# Fitting a nanobody to a basic surface on very short patch repair endonuclease

A surface rich in arginine and lysine invites acidic partners, but ion pairs must compete with water, and the nonpolar patches between the charges need covering too. The bacterial very short patch repair endonuclease poses this problem across helices, strands and loops. Here a nanobody meets it mainly through CDR2 and CDR3.

Target: MSRIRSHGNKETEMRLIALFRNAGISGWRRHQALIGKPDFTFRLAHIVVFVDGCFWHACPRCFKPPKTNRTYWRAKIARNIQRDRKVTQALRKAGWRVVRIWSHQLAKPAAVVARLRKAMQS

Starting nanobody: QVQLVESGGGLVQTGGSLRLSCAASGRNVSDKTYGWFRQAPGKEREFVSSINWSFDETFYANSVKGRFTISRDNAKNTVYLQMNSLKAEDTAVYYCAAGDEDIRYPGFPEAYEYWGQGTQVTVSS

The two are predicted to dock like this:
């Protein structure tokens, strides 16, 4: 449990806030006390958003694990997958829709907005 | 809740081409990340390619980059794997897989919830 959310997440969160403002997306609050400690919560739409720094979370686009420690990194990633699945399942059972965004994906703001608006319609 | 059916496998000579199809049916099939995996006899299932719908993001194993192309047809709920310049080492059963649209680690089979039954690809010299 040493790194659920890493350093530098503040900058990525501010980028997403700017994206919300530019797209007219309102109704969100930051860092609500929910399972998994989501970065943003839309209480009326019942949506939670996790935004992750690509470096600290081993993003598949931005991160290449060291070749000499392949067993270690595979086990670490497998544990992260299981944790994310458990958190997502728990949030969904509590009535939340879950959206997860890598920081590099913020370079495509229209795609992020479309993802969020689709989740709001579901 | 999602069913995946692969097709398009077969026998092909080295340097040839095949196109695999993965037809998805069930609920929320358009809100998924789709992946192709393959398993040769005596080997573990390995990642080939994946496609993420929201961000038009594709990923490829190094062994197939430049030769294989993943794509999809939204109207048909079908994912394709165009395989060109085939090599003997591409011989395997190819599996289509689907997971949540925001899947974090598309190269890992553990991230996918639904799997097809597989289609055989055999590349002969």

Residues are numbered sequentially along each chain, without an antibody numbering scheme. Nothing here is measured in a laboratory: the structures are computed, and each effect is judged from the predicted interface. Every variant is compared with its parent, the best design up to that point.

## F55K and R104L

The binder's F55, in CDR2, rests on target Q105, A111 and V112, while its R104, in CDR3, lies against target W102 and pairs with D52 and D84. Together the edits are predicted to impair binding. No reliable pose emerges. Charge on a nonpolar patch or the loss of ion pairs could be responsible, and the two cannot be separated.

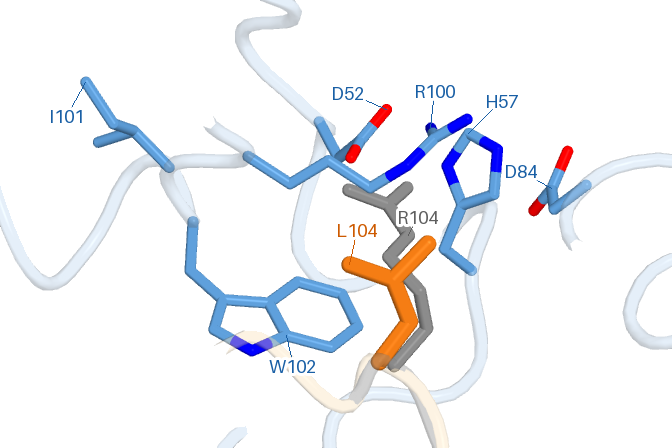
R104L near target D52, D84 and W102, with the old side chain gray, the new one orange and target residues blue. Only one of the repeated predictions is pictured each time, with dashes for its possible hydrogen bonds; the text follows the consensus of the predictions, so the two can differ.

## Y105K

In CDR3, Y105 lies against target A58, I77, N80 and I81, and hydrogen bonds to N80 and the H57 backbone. With lysine, the nanobody is predicted to bind far worse, and its placement becomes uncertain. A flexible cation probably cannot replace a broad ring in this partly nonpolar site.

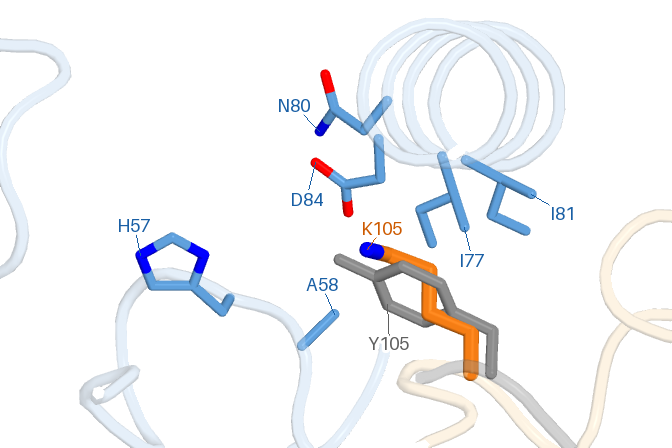
Y105K among target H57, A58, I77, N80 and I81.

## E57L

E57 in CDR2 forms a salt bridge with target R61 and hydrogen bonds with H104 and Q105. Leucine is predicted to impair binding severely. The complex has no dependable model, plausibly because a hydrocarbon leaves these polar partners unsatisfied.

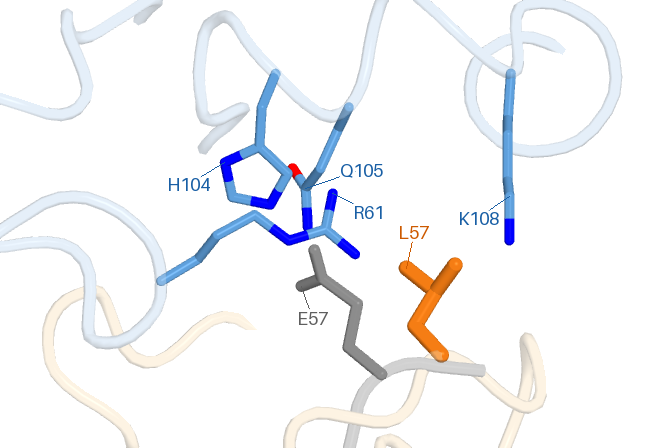
E57L beside target R61, H104 and Q105.

## A111D

The binder's A111, in CDR3, touches target I81, and its backbone hydrogen bonds to R85. Predicted binding is essentially unchanged by aspartate. The carboxylate pairs with R85, but binder Y105 slips away from target A58, I77 and N80, so gain and loss may cancel. The edit is not kept.

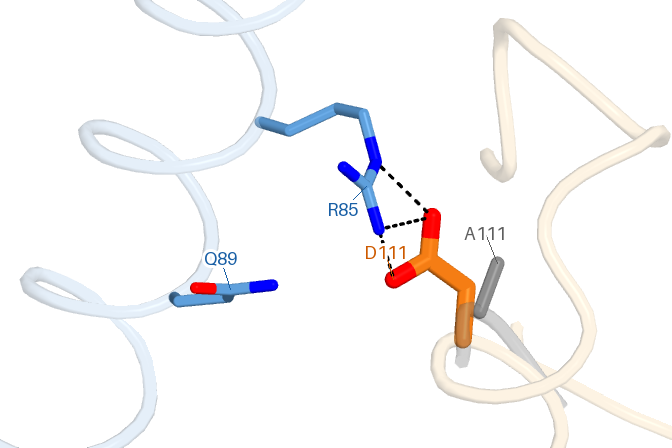
A111D near target R85 and Q89, with the old binder laid onto the new pose.

## D100Y

D100 in CDR3 makes a salt bridge with target R92. The tyrosine variant is predicted to bind about as well as the parent. The ring finds no lasting partner, which suggests that the ion pair is dispensable in this setting. Aspartate stays.

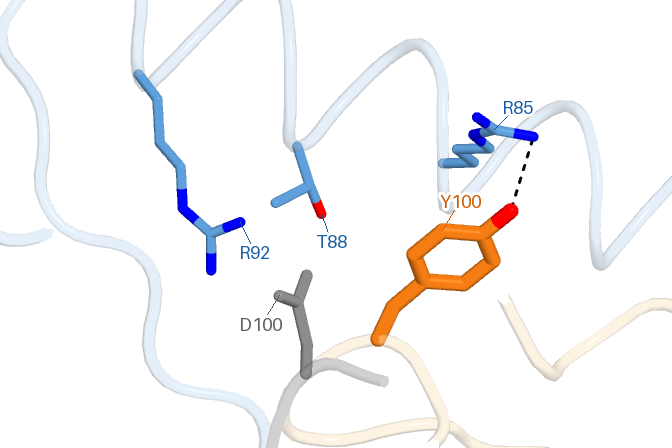
D100Y near target R85, T88 and R92.

## E101P

The neighboring binder residue, E101, lies along target R115 and pairs with its charge. Proline makes little difference to predicted binding. It only grazes R115, but binder W53 now meets target R115 and K118, perhaps in compensation. The parent is retained.

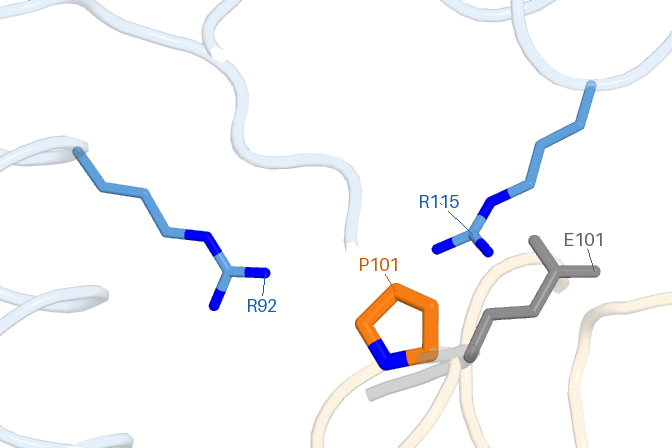
E101P near target R92 and R115.

## G107R

G107 in CDR3 has no persistent contact with the target. Arginine here is predicted to improve binding. It merely brushes target F63, yet binder Y105 and F108 now both reach that ring, and binder F55 meets target R115. The benefit may be indirect, since replacing glycine restricts the loop's shapes. This variant becomes the parent.

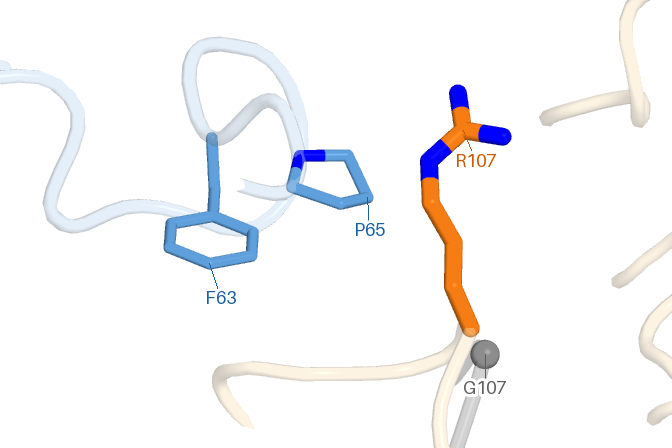
G107R beside target F63 and P65.

## P106I

The binder's P106 sits against P60 in a target loop. The isoleucine variant is predicted to bind worse and is dropped. It still touches P60, but binder Y105 loses target F63. Branching close to the backbone may suit this stretch of CDR3 poorly.

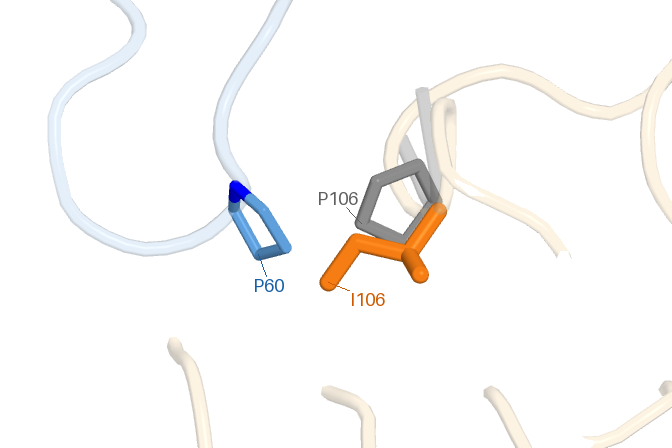
P106I against target P60.

## F108E

F108 in CDR3 covers target F63, R74 and I77. Glutamate leaves predicted binding about level. The pose shifts, and E108 pairs with target R85 while binder D100 loses its bridge to R92. This looks like an exchange of contacts with no net benefit, and the parent stays.

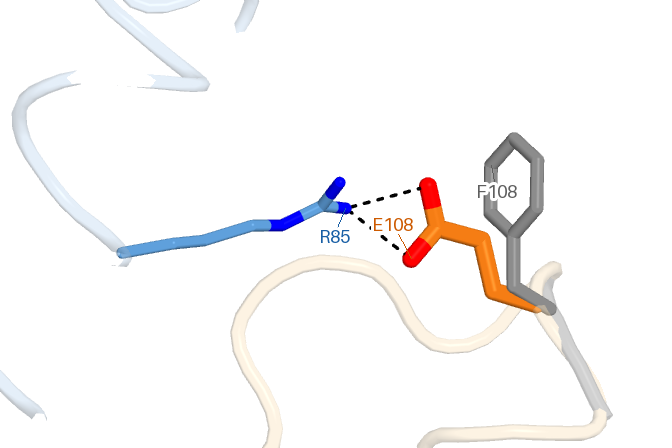
F108E near target R85, with the old binder laid onto the new pose.

## D100Y and E110W

Binder D100 pairs with target R92, while E110, also in CDR3, pairs with target R74 and hydrogen bonds through its backbone to R85. The double variant is predicted to bind much worse, and no convincing pose is found. D100Y was tolerated in the starting design, which casts suspicion on the bulky, uncharged tryptophan, but neither edit is tested alone on this parent.

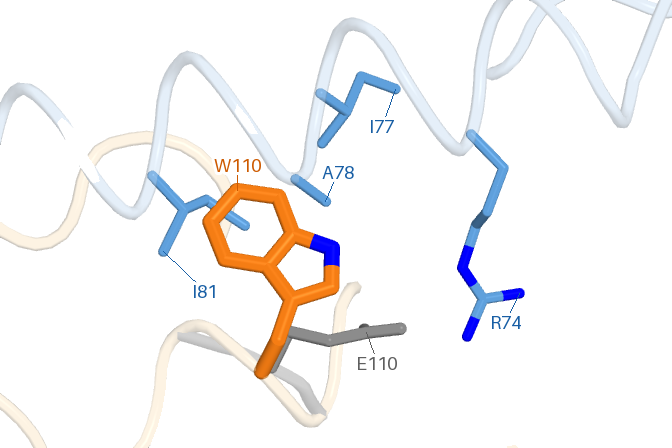
E110W near target R74, I77 and I81, with the variant laid onto the earlier design's pose.

## F108Y

This edit adds a hydroxyl to the binder ring that lies on target F63, R74 and I77. The variant is predicted to bind better and is carried forward. Y108 rests on target R74, I77 and I81, and binder Y105 regains contact with target A58. No new hydrogen bond appears, so a subtle reseating of the rings is the likelier explanation.

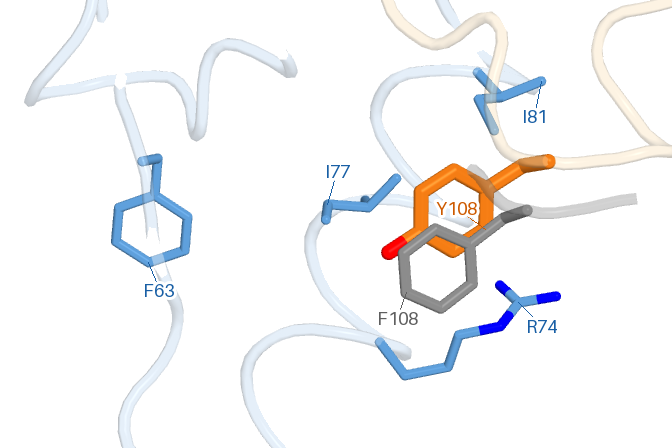
F108Y among target F63, R74, I77 and I81.

## S30H and Y105F

S30 in CDR1 has no regular target partner. Binder Y105 hydrogen bonds to target N80 and the H57 backbone, and nestles against A58, I77, I81 and W102. The pair of edits is predicted to impair binding sharply. H30 scarcely reaches target K118, while F105 stays on I77 and I81 but makes neither hydrogen bond. That loss is a plausible cause, though histidine may contribute.

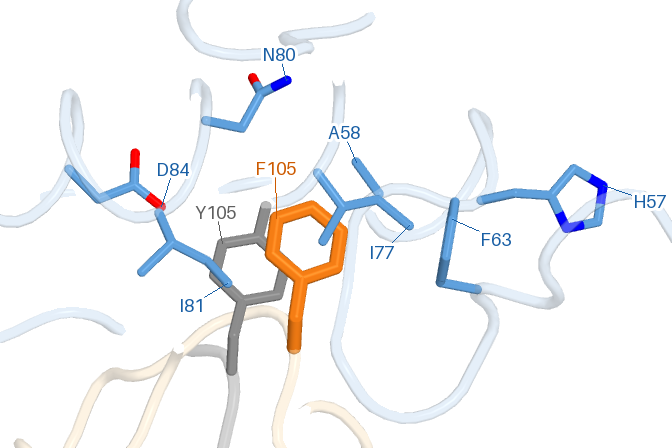
Y105F among target H57, F63, I77, N80 and I81.

## P106Y

Tyrosine replaces the binder proline that touches target P60. The result is predicted to bind far worse. Y106 keeps that contact and even hydrogen bonds to the P60 backbone, so the contacts do not explain the decline.

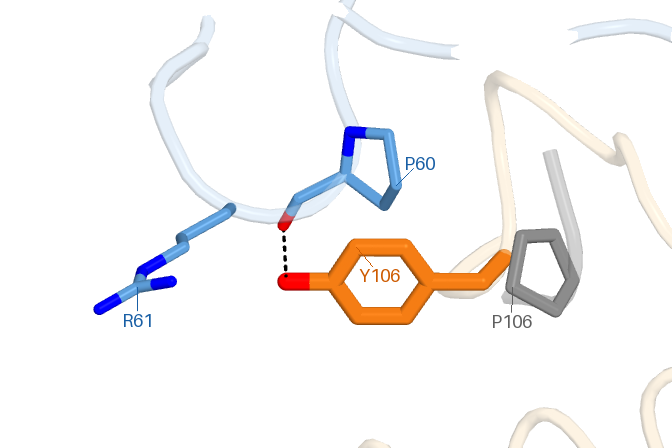
P106Y beside target P60 and R61.

## D100Y on the G107R, F108Y parent

Binder D100 still pairs with target R92. In this background, tyrosine is predicted to impair binding. The ring settles on target R85 and T88, binder K32 comes near the like charge of R92, and binder R107 loses a hydrogen bond to the target's P60 backbone. The cost of this edit apparently depends on how the rest of the loop sits.

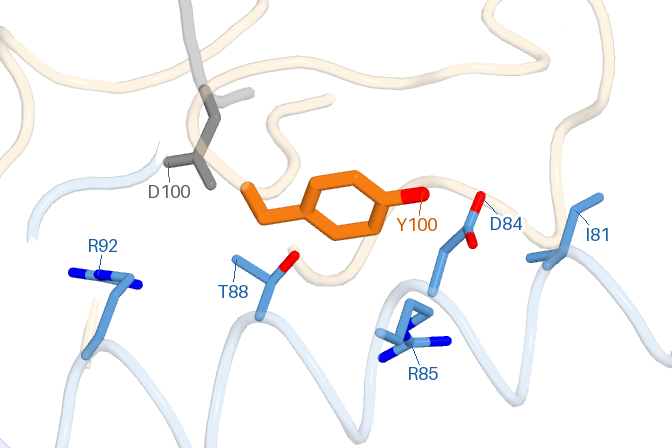
D100Y near target R85, T88 and R92.

## Y105F

This edit alone removes the hydroxyl from binder Y105, the residue bonded to target H57 and N80. The variant is predicted to bind worse. F105 packs against target F63, I77, N80 and I81 without those bonds, suggesting that the hydroxyl helps seat the ring. The decline is smaller than with S30H included, so histidine probably carried a cost too.

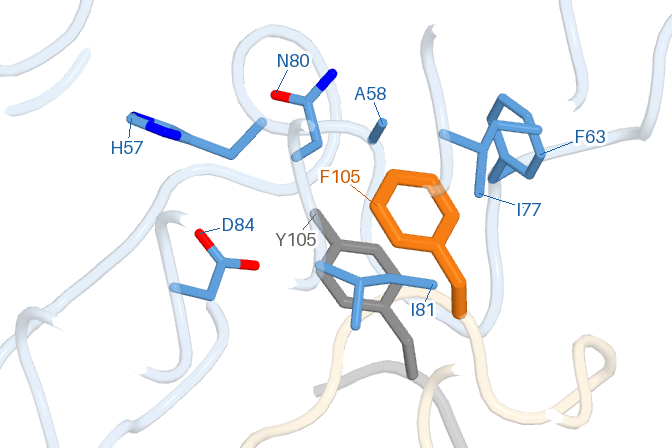
Y105F with target H57, A58, I77, N80 and I81.

## F55V

In CDR2, F55 spans target Q105, A111, V112 and R115. Shrinking it to valine is predicted to impair binding. Only the R115 contact survives. Valine is nonpolar, but seems too short to cover this helical patch.

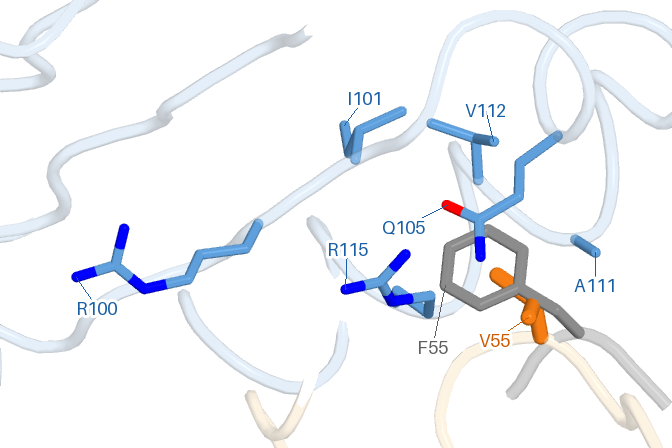
F55V facing target Q105, A111, V112 and R115.

## D102N and P106L

In CDR3, D102 hydrogen bonds to the target's R100 backbone and pairs with R115, while P106 touches target P60. Together the edits are predicted to improve binding, and both are kept. N102 gives up the salt bridge but retains the backbone bond, touches target W102 and hydrogen bonds to target Q105. L106 stays on P60, and binder Y105 gains a backbone-to-backbone bond with target A58.

An amide can donate as well as accept hydrogen bonds, and leucine branches farther from the backbone than isoleucine while being smaller than tyrosine. Either feature may help, but neither edit can be credited alone.

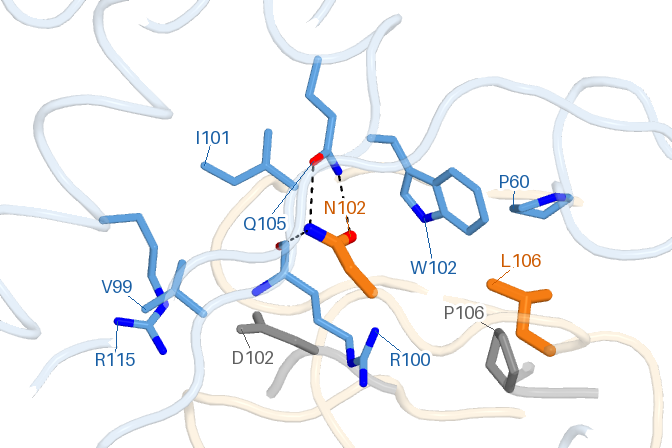
D102N and P106L with target P60, R100, W102, Q105 and R115.

## The resulting design

The best design carries D102N, P106L, G107R and F108Y. It is predicted to bind far better than the starting nanobody, with a confidently modelled interface.

Final nanobody: QVQLVESGGGLVQTGGSLRLSCAASGRNVSDKTYGWFRQAPGKEREFVSSINWSFDETFYANSVKGRFTISRDNAKNTVYLQMNSLKAEDTAVYYCAAGDENIRYLRYPEAYEYWGQGTQVTVSS

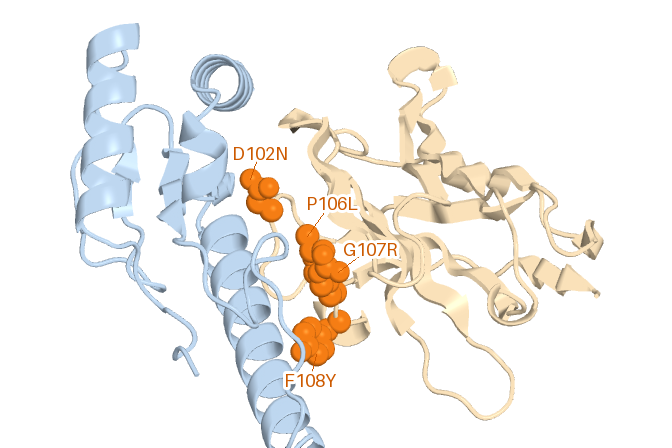
The final complex, with the target pale blue, the binder pale orange and side chains that differ from the start as orange spheres.

## What this target wants from a binder

The predictions favor aromatic coverage supported by well-placed polar groups. Binder position 105 prefers tyrosine, whose ring covers target I77 and I81 and whose hydroxyl seems to anchor it. Position 108 also does best with tyrosine, and position 55 with a broad nonpolar side chain over target A111 and V112. Position 57 favors glutamate over leucine beside target H104 and Q105.

Within CDR3, the models prefer arginine to glycine at 107, and favor asparagine at 102 together with leucine at 106. Binder D100 and E110, facing target R92 and R74, are best kept, as is R104 beside target D84, although the evidence for E110 and R104 comes only from paired edits.

The predictions argue against losing the ring or hydroxyl at 105, shrinking 55, and placing isoleucine or tyrosine at 106. Despite the target's positive charge, extra acids at 108 or 111 bring no predicted gain, even when they form salt bridges.